User: What chemical problem does this site on the Clr5 domain-containing protein from Hypoxylaceae pose for an antibody Fv?

Target: MEAIQPPETVPTSDTRMTSMIEYRIPSYLVNPENLIRVLRENFQDNYRVKVRNDNYSISTPRKLTKSELIMCH

Starting Fv: VH: EVQLQQSGTVLARPGTSVKMSCKASGYTFTDSYMHWVKQRPGQGLEWIGSIRPRNGNTNYKQKFKGKAKLTAVTSASTAYMEVNSLTNEDSAVYYCTRILKHGKSDYWGQGTLVTVSA VL: DIQMTQTTSSLSASLGDRVTIGCRASQDIDDFLNWYQQKPDGAVRLLIYYADLLESGVPSRFSGSGSGTHFSLTISNLEQEDIGTYFCHQIYDSTSTFGSGTKLEIK

Predicted complex (target, then binder):
Amino acid sequence: MEAIQPPETVPTSDTRMTSMIEYRIPSYLVNPENLIRVLRENFQDNYRVKVRNDNYSISTPRKLTKSELIMCH
Amino acid sequence: EVQLQQSGTVLARPGTSVKMSCKASGYTFTDSYMHWVKQRPGQGLEWIGSIRPRNGNTNYKQKFKGKAKLTAVTSASTAYMEVNSLTNEDSAVYYCTRILKHGKSDYWGQGTLVTVSA
Amino acid sequence: DIQMTQTTSSLSASLGDRVTIGCRASQDIDDFLNWYQQKPDGAVRLLIYYADLLESGVPSRFSGSGSGTHFSLTISNLEQEDIGTYFCHQIYDSTSTFGSGTKLEIK
């Protein structure tokens, strides 16, 4: 039986990523080193960043606030 | 206080060139991009291009490639724009504006009026 | 290029009015939109950035809203010095497109 069944009780380590949202930030608006610093400060290792054309595609449990985005530049 | 002081009105003949200046004060000139914007009489604002004064790197809207040339002299805290092969369509007010890292143009020059007439 | 549309080219209002100026993007630009005021003498001033953040020194009677493709600028309690032309500006990509502007007059 190959079926992967969802846990019935306390979520697994993947639960920290189950409510992830994906959004884009124009790459010219941010400094990549500062972007990573801000993401680590707010989400530790619970984030993903991909380069897509002229944007960063970002996955986090919540969207960065405008104040947090300002700190990325 | 931040100021962007632009050069004065230009009256030009078709086919000639004009070079206008934008002198920055009140901030570190090399910390920001400088953008140039065109506004024809009674029309809206149109982005021309940008320059990074620290290294002279430029980016232009496609229609202005080869038409406008952006330069900067960091020792004078001054950005320049040269517009060549002038026609009546180049008659406009030209603004310089600094762009902060957030993409906001928080300070604008007073504009340079260029009038092209035969 | 991302097209920015301000369908109202001019607007006439009275002192003390609440006015709303619209701006529409040709594609989703999230909240990467600024609003500028151009005074009759040509001076340009930033009012709102990231769709709804008030620039320092701008009166709180100015406010912005919207995200995605539809945005608005609201001026509450209209004052004489609010005469001018209002432009939206997308900062989503490097082409940096402006709307055509909405001229505000006091009747």
């Amino acid at each position: 039986m190959e079926a992967i069944q969802p846990p019935e009780t306390v979520p697994t380590s993947d639960t920290r990523m189950t409510s992830m949202i994906e959004y884009r930030i124009p790459s010219y608006l941010v400094n990549p080193e500062n972007l990573i610093r801000v993401l680590r400060e707010n989400f530790q290792d619970n984030y993903r960043v991909k380069v897509r054309n002229d944007n960063y595609s970002i996955s986090t449990p919540r969207k960065l606030t405008k104040s947090e985005l300002i700190m990325c530049h | 206080e931040v100021q962007l002081q632009q050069s004065g009105t230009v009256l030009a003949r078709p086919g000639t060139s004009v070079k206008m200046s934008c002198k920055a004060s009140g901030y570190t000139f090399t910390d920001s991009y400088m953008h140039w914007v065109k506004q024809r009489p009674g029309q809206g604002l149109e982005w021309i291009g940008s320059i990074r004064p620290r290294n002279g790197n430029t980016n232009y809207k496609q229609k202005f490639k080869g038409k406008a040339k952006l330069t900067a002299v960091t020792s004078a805290s001054t950005a320049y724009m040269e517009v060549n092969s002038l026609t009546n369509e180049d008659s406009a007010v030209y603004y310089c504006t600094r762009i902060l890292k957030h993409g906001k143009s928080d300070y604008w020059g007073q504009g340079t009026l260029v009038t092209v007439s035969a | 290029d991302i097209q920015m549309t301000q369908t109202t080219s001019s607007l006439s209002a009275s002192l003390g009015d609440r006015v709303t100026i619209g701006c529409r993007a040709s594609q989703d630009i999230d909240d990467f939109l600024n609003w500028y005021q151009q005074k009759p003498d040509g001076a340009v001033r930033l009012l709102i950035y990231y769709a709804d953040l008030l620039e320092s020194g701008v009166p709180s009677r100015f406010s912005g809203s919207g995200s995605g493709t539809h945005f608005s600028l609201t001026i509450s309690n209209l004052e004489q010095e609010d005469i001018g032309t209002y432009f939206c500006h997308q900062i989503y990509d490097s082409t940096s497109t402006f709307g055509s502007g909405t001229k505000l007059e006091i009747k």

Reply: The site mixes hydrophobic side chains with lysines, so a binder must cover greasy surface while accommodating nearby charges. All structures and binding effects here are computed, not measured. Binder residues are marked HC (heavy chain) or LC (light chain), with each chain numbered sequentially. The template is the best design so far.

User: What does D to L at LC position 93 do?

Reply: This CDR-L3 aspartate only grazes target Y28. The predicted effect is positive, and the variant becomes the template. Leucine also just brushes Y28, while neighbouring LC S94 now packs against it. In this pose, the charge apparently has little to offer.

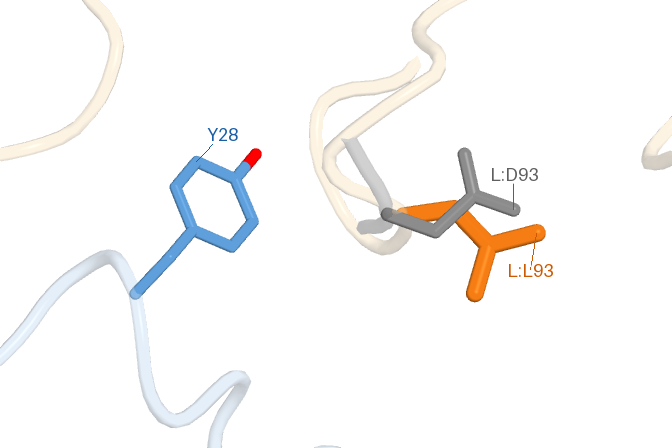
D to L at LC 93 near target Y28, with the old side chain gray, the new one orange and target residues blue. In every panel, a dashed line is a polar contact in that particular model; only those that persist from model to model count as bonds in the text.

User: And F to R at LC position 32?

Reply: The CDR-L1 phenylalanine rests on target I25, P26, L29 and L69. The modelled interface deteriorates sharply. No reliable pose emerges, probably because this hydrophobic patch suits a ring better than a charge.

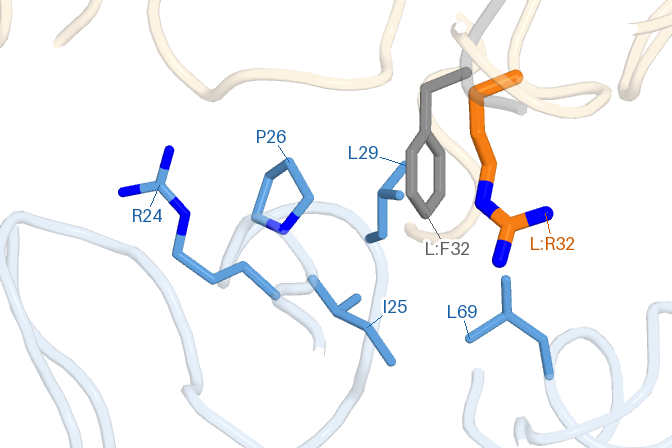
F to R at LC 32, with target I25, P26, L29 and L69.

User: What about D to S at LC position 31 with D to Q at LC position 52?

Reply: The first aspartate packs against target K66, and the second forms a salt bridge with it. The predicted effect is strongly negative, leaving the pose uncertain. Removing two acids beside a lysine plausibly costs attraction, though their shares cannot be separated.

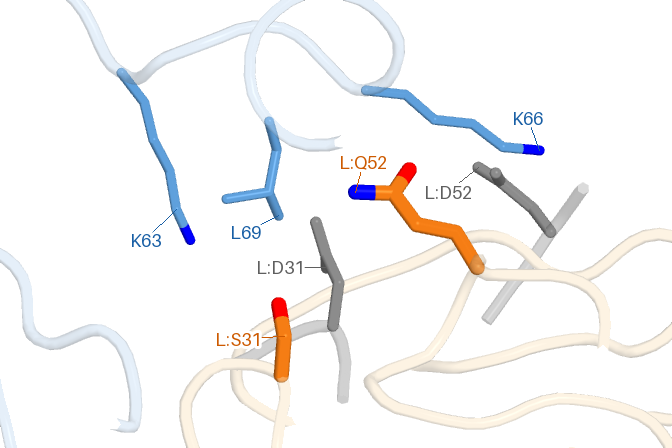
D to S at LC 31 and D to Q at LC 52, with target K63, K66 and L69.

User: Suppose we combine K to H at HC position 101 and S to T at LC position 96.

Reply: The CDR-H3 lysine lies against target H73 and makes a backbone hydrogen bond with it; the serine has no steady contact. The modelled interface improves, so both substitutions enter the template. Histidine keeps the packing without the bond, and threonine brushes target Y28. Either could be responsible.

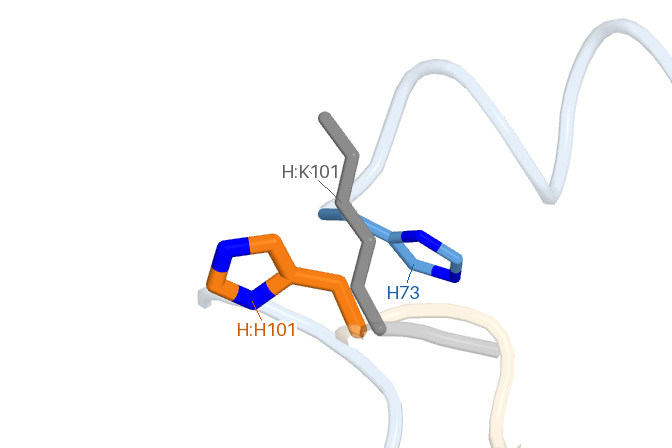
K to H at HC 101, with target H73.

User: How does N to R at HC position 57 fare with F to R at LC position 32?

Reply: The CDR-H2 asparagine has no lasting contact, while the phenylalanine covers target P26, L29 and L69. The predicted effect is strongly negative. HC R57 skims target N53 and D54, LC R32 retains only L69, and contacts around target Y28 rearrange. Losing the ring, already damaging alone, is the likely cause.

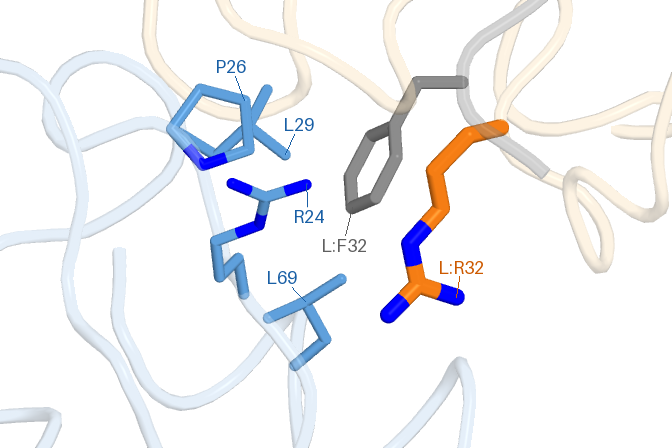
F to R at LC 32, with target P26, L29 and L69.

User: What happens with H to S at HC position 101?

Reply: Histidine sits against target H73. With serine, the modelled interface deteriorates. The contact survives, but the smaller side chain presumably covers less surface.

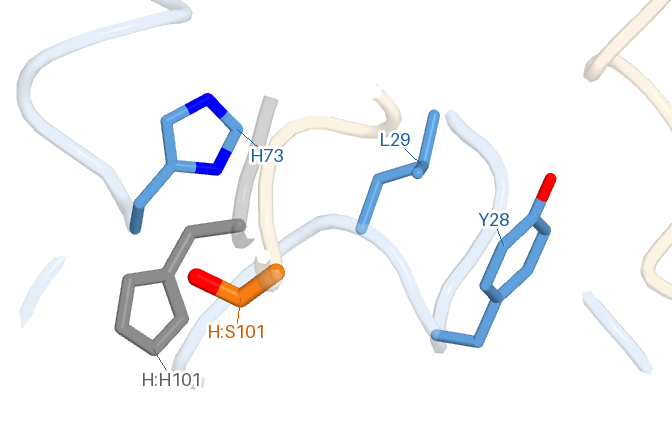
H to S at HC 101, with target Y28, L29 and H73.

User: Take T to N at HC position 28 plus T to P at LC position 95.

Reply: Neither threonine touches the target consistently. The predicted effect is positive, and both substitutions are kept. The asparagine stays free, the proline grazes target Y28, and the pose shifts. HC Y33, H35 and W47 now pack around Y28, while HC H101 leaves target H73 and LC F32 leaves target P26 and L29. Proline may stiffen CDR-L3 into a shape favoring this arrangement, though the pair alone cannot establish that.

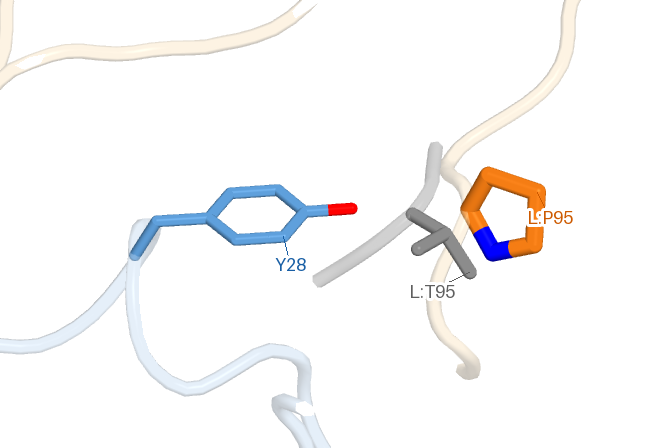
T to P at LC 95 near target Y28, with the old binder laid onto the new pose.

User: And G to Y at HC position 103?

Reply: This CDR-H3 glycine makes no steady target contact. The modelled interface deteriorates badly, with no dependable pose. The loop may need glycine's flexibility or lack room for a ring.

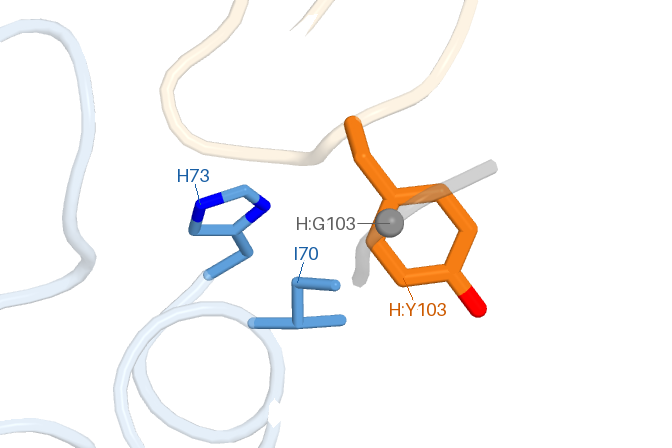
G to Y at HC 103, with target I70 and H73.

User: What about I to N at LC position 91?

Reply: Isoleucine packs against target L29. The predicted effect is strongly negative. The pose becomes uncertain, likely because a polar amide is a poor partner for leucine.

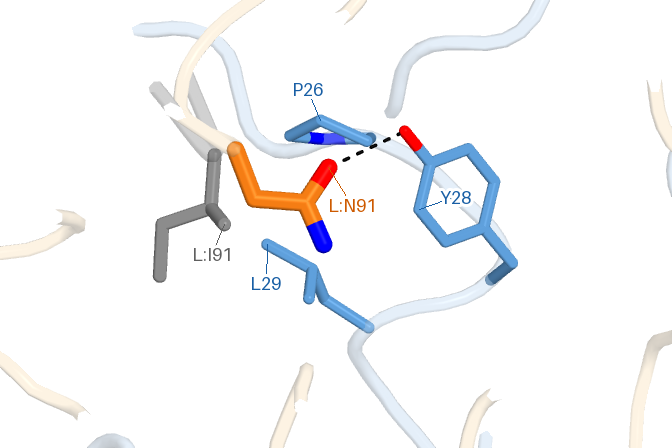
I to N at LC 91, with target P26, Y28 and L29.

User: What does P to T at LC position 95 do?

Reply: Proline only brushes target Y28. The modelled interface deteriorates. Threonine has no steady contact, and the pose shifts: HC Y33, H35 and W47 release Y28, while CDR-H3 gains packing on target I70 and H73. This isolates a contribution from proline, probably through loop shape.

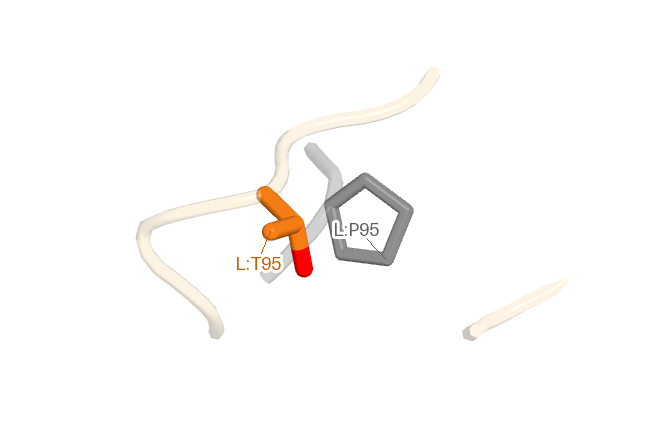
P to T at LC 95, with the old binder laid onto the new pose and no target residue close enough to draw.

User: How about Y to N at LC position 50?

Reply: This CDR-L2 tyrosine packs on target K66, L69, I70 and H73, with a backbone hydrogen bond to K66 and another hydrogen bond to H73. The predicted effect is heavily negative. Asparagine keeps only the K66 packing, apparently too small to span the rest.

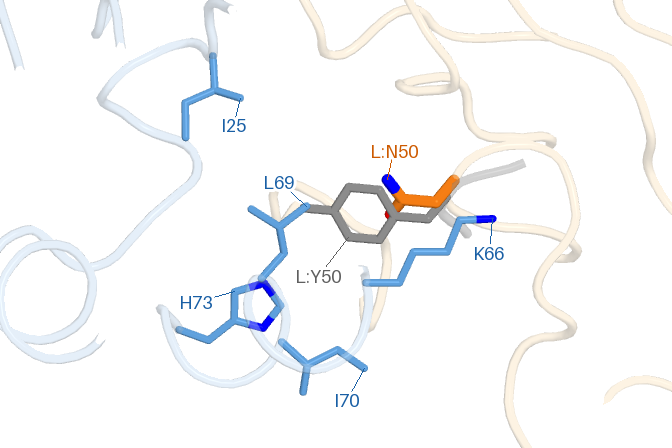
Y to N at LC 50, with target I25, K66, L69, I70 and H73.

User: And L to D at LC position 93?

Reply: Leucine now lies against target R24 and N55. The modelled interface improves, and aspartate returns to the template. It packs and forms a salt bridge with R24, and hydrogen-bonds to N55. The shifted pose seems to supply polar partners that the original aspartate lacked.

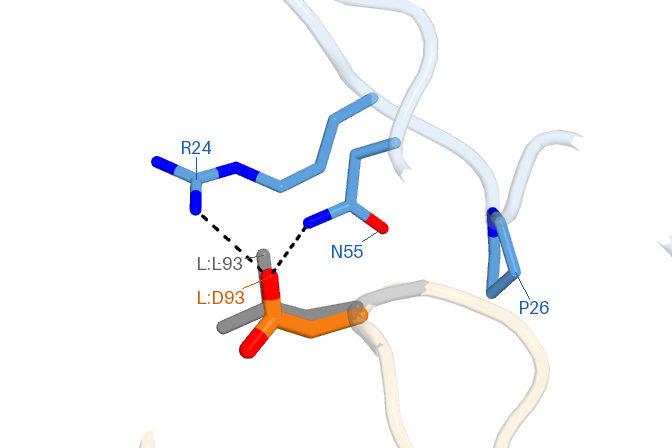
L to D at LC 93, with target R24, P26 and N55.

User: What follows from N to T at HC position 59?

Reply: This asparagine contacts target Y28 and D54, hydrogen-bonding to the latter. The predicted effect is strongly negative. Threonine keeps the packing but loses that bond, perhaps for lack of reach, and CDR-H3 contacts with target H73 rearrange.

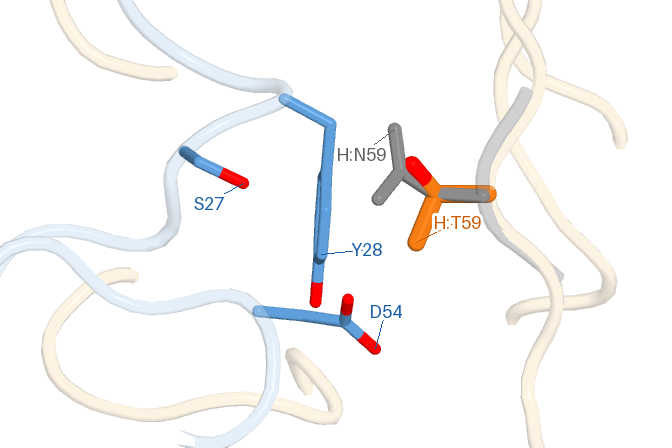
N to T at HC 59, with target S27, Y28 and D54.

User: What about Y to R at LC position 50?

Reply: Tyrosine spans target K66, L69 and I70 and hydrogen-bonds to K66 and H73. The modelled interface deteriorates greatly. Arginine holds only K66, through packing and the backbone bond. Since short and long replacements both lose L69 and I70, the aromatic face probably matters.

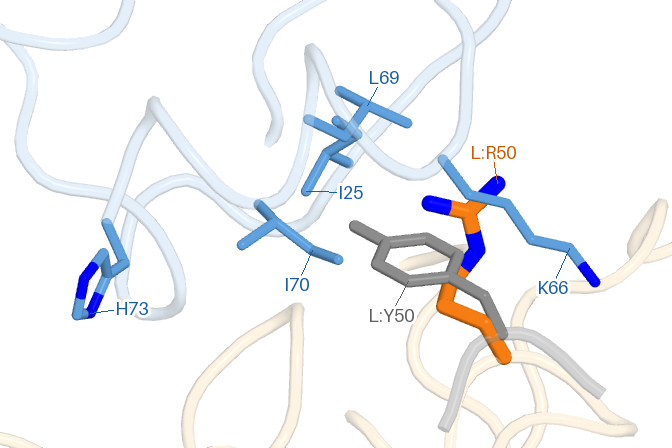
Y to R at LC 50, with target I25, K66, L69, I70 and H73.

User: Consider L to S at HC position 100 with I to R at LC position 91.

Reply: Leucine rests on target H73, and isoleucine on target L29. Together, their replacement has a strongly negative predicted effect. Serine scarcely reaches H73, arginine still meets L29, and CDR-L1 loses contacts with target K63. Both substitutions sacrifice hydrophobic character, so either may contribute.

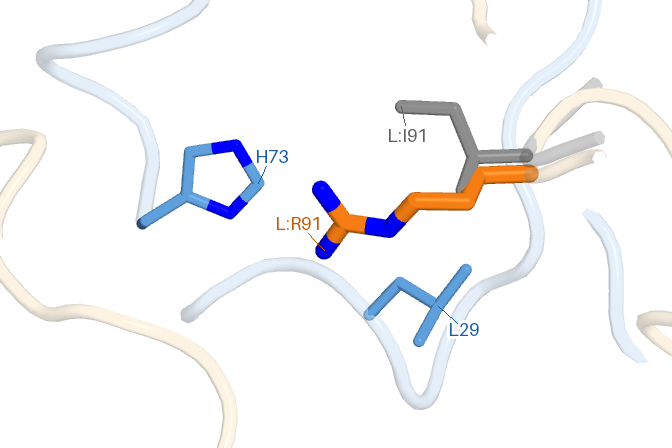
I to R at LC 91, with target L29 and H73.

User: And D to N at HC position 31 with T to P at LC position 96?

Reply: The aspartate grazes target N31; the threonine packs on target Y28 and makes a backbone hydrogen bond with it. The modelled interface deteriorates severely. Asparagine has no steady contact, proline packs without the bond, and HC N59 loses its bond to target D54. Proline's missing backbone NH is a plausible but unisolated cause.

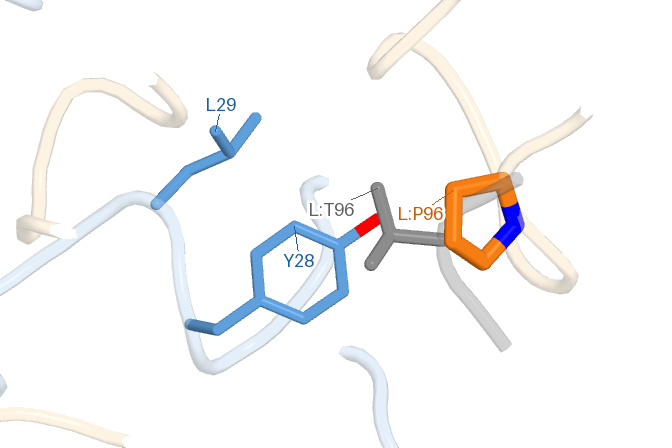
T to P at LC 96, with target Y28 and L29.

User: What does D to K at LC position 52 do?

Reply: Aspartate forms a salt bridge with target K66. The predicted effect is strongly negative. Lysine makes no steady contact, and LC Y50 loses its backbone bond to K66, suggesting that like charges repel and disturb their neighbours.

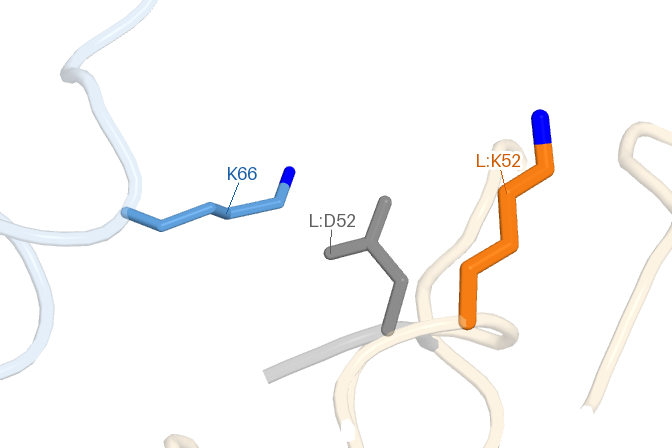
D to K at LC 52, with target K66.

User: Which design is best overall, and what does this target want?

Reply: The best is the template with aspartate restored at LC 93. It carries HC N28 and H101 and LC P95 and T96, and its confidently modelled interface is greatly improved over the start.

Final Fv: VH: EVQLQQSGTVLARPGTSVKMSCKASGYNFTDSYMHWVKQRPGQGLEWIGSIRPRNGNTNYKQKFKGKAKLTAVTSASTAYMEVNSLTNEDSAVYYCTRILHHGKSDYWGQGTLVTVSA VL: DIQMTQTTSSLSASLGDRVTIGCRASQDIDDFLNWYQQKPDGAVRLLIYYADLLESGVPSRFSGSGSGTHFSLTISNLEQEDIGTYFCHQIYDSPTTFGSGTKLEIK

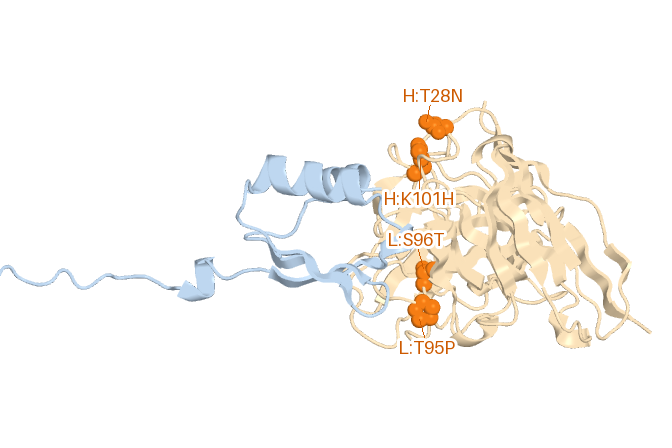
The final complex, with the target pale blue, the binder pale orange and side chains differing from the start as orange spheres.

The predictions favor aromatics at LC 32 and 50 and isoleucine at LC 91 against the hydrophobic surface of target I25, L29, L69 and I70. They favor acids at LC 52 for target K66 and, in this pose, at LC 93 for target R24, with LC D30 and D31 also meeting the target's lysines. Target Y28 nests among HC Y33, H35 and W47 and LC S94 and T96, apparently helped by proline at LC 95. Asparagine at HC 59 suits target D54, while HC L100 and H102 hold target H73. The changes to avoid are polar or charged replacements on the hydrophobic surface, positive charge facing K66, bulk at HC 103 and, less certainly, proline at LC 96.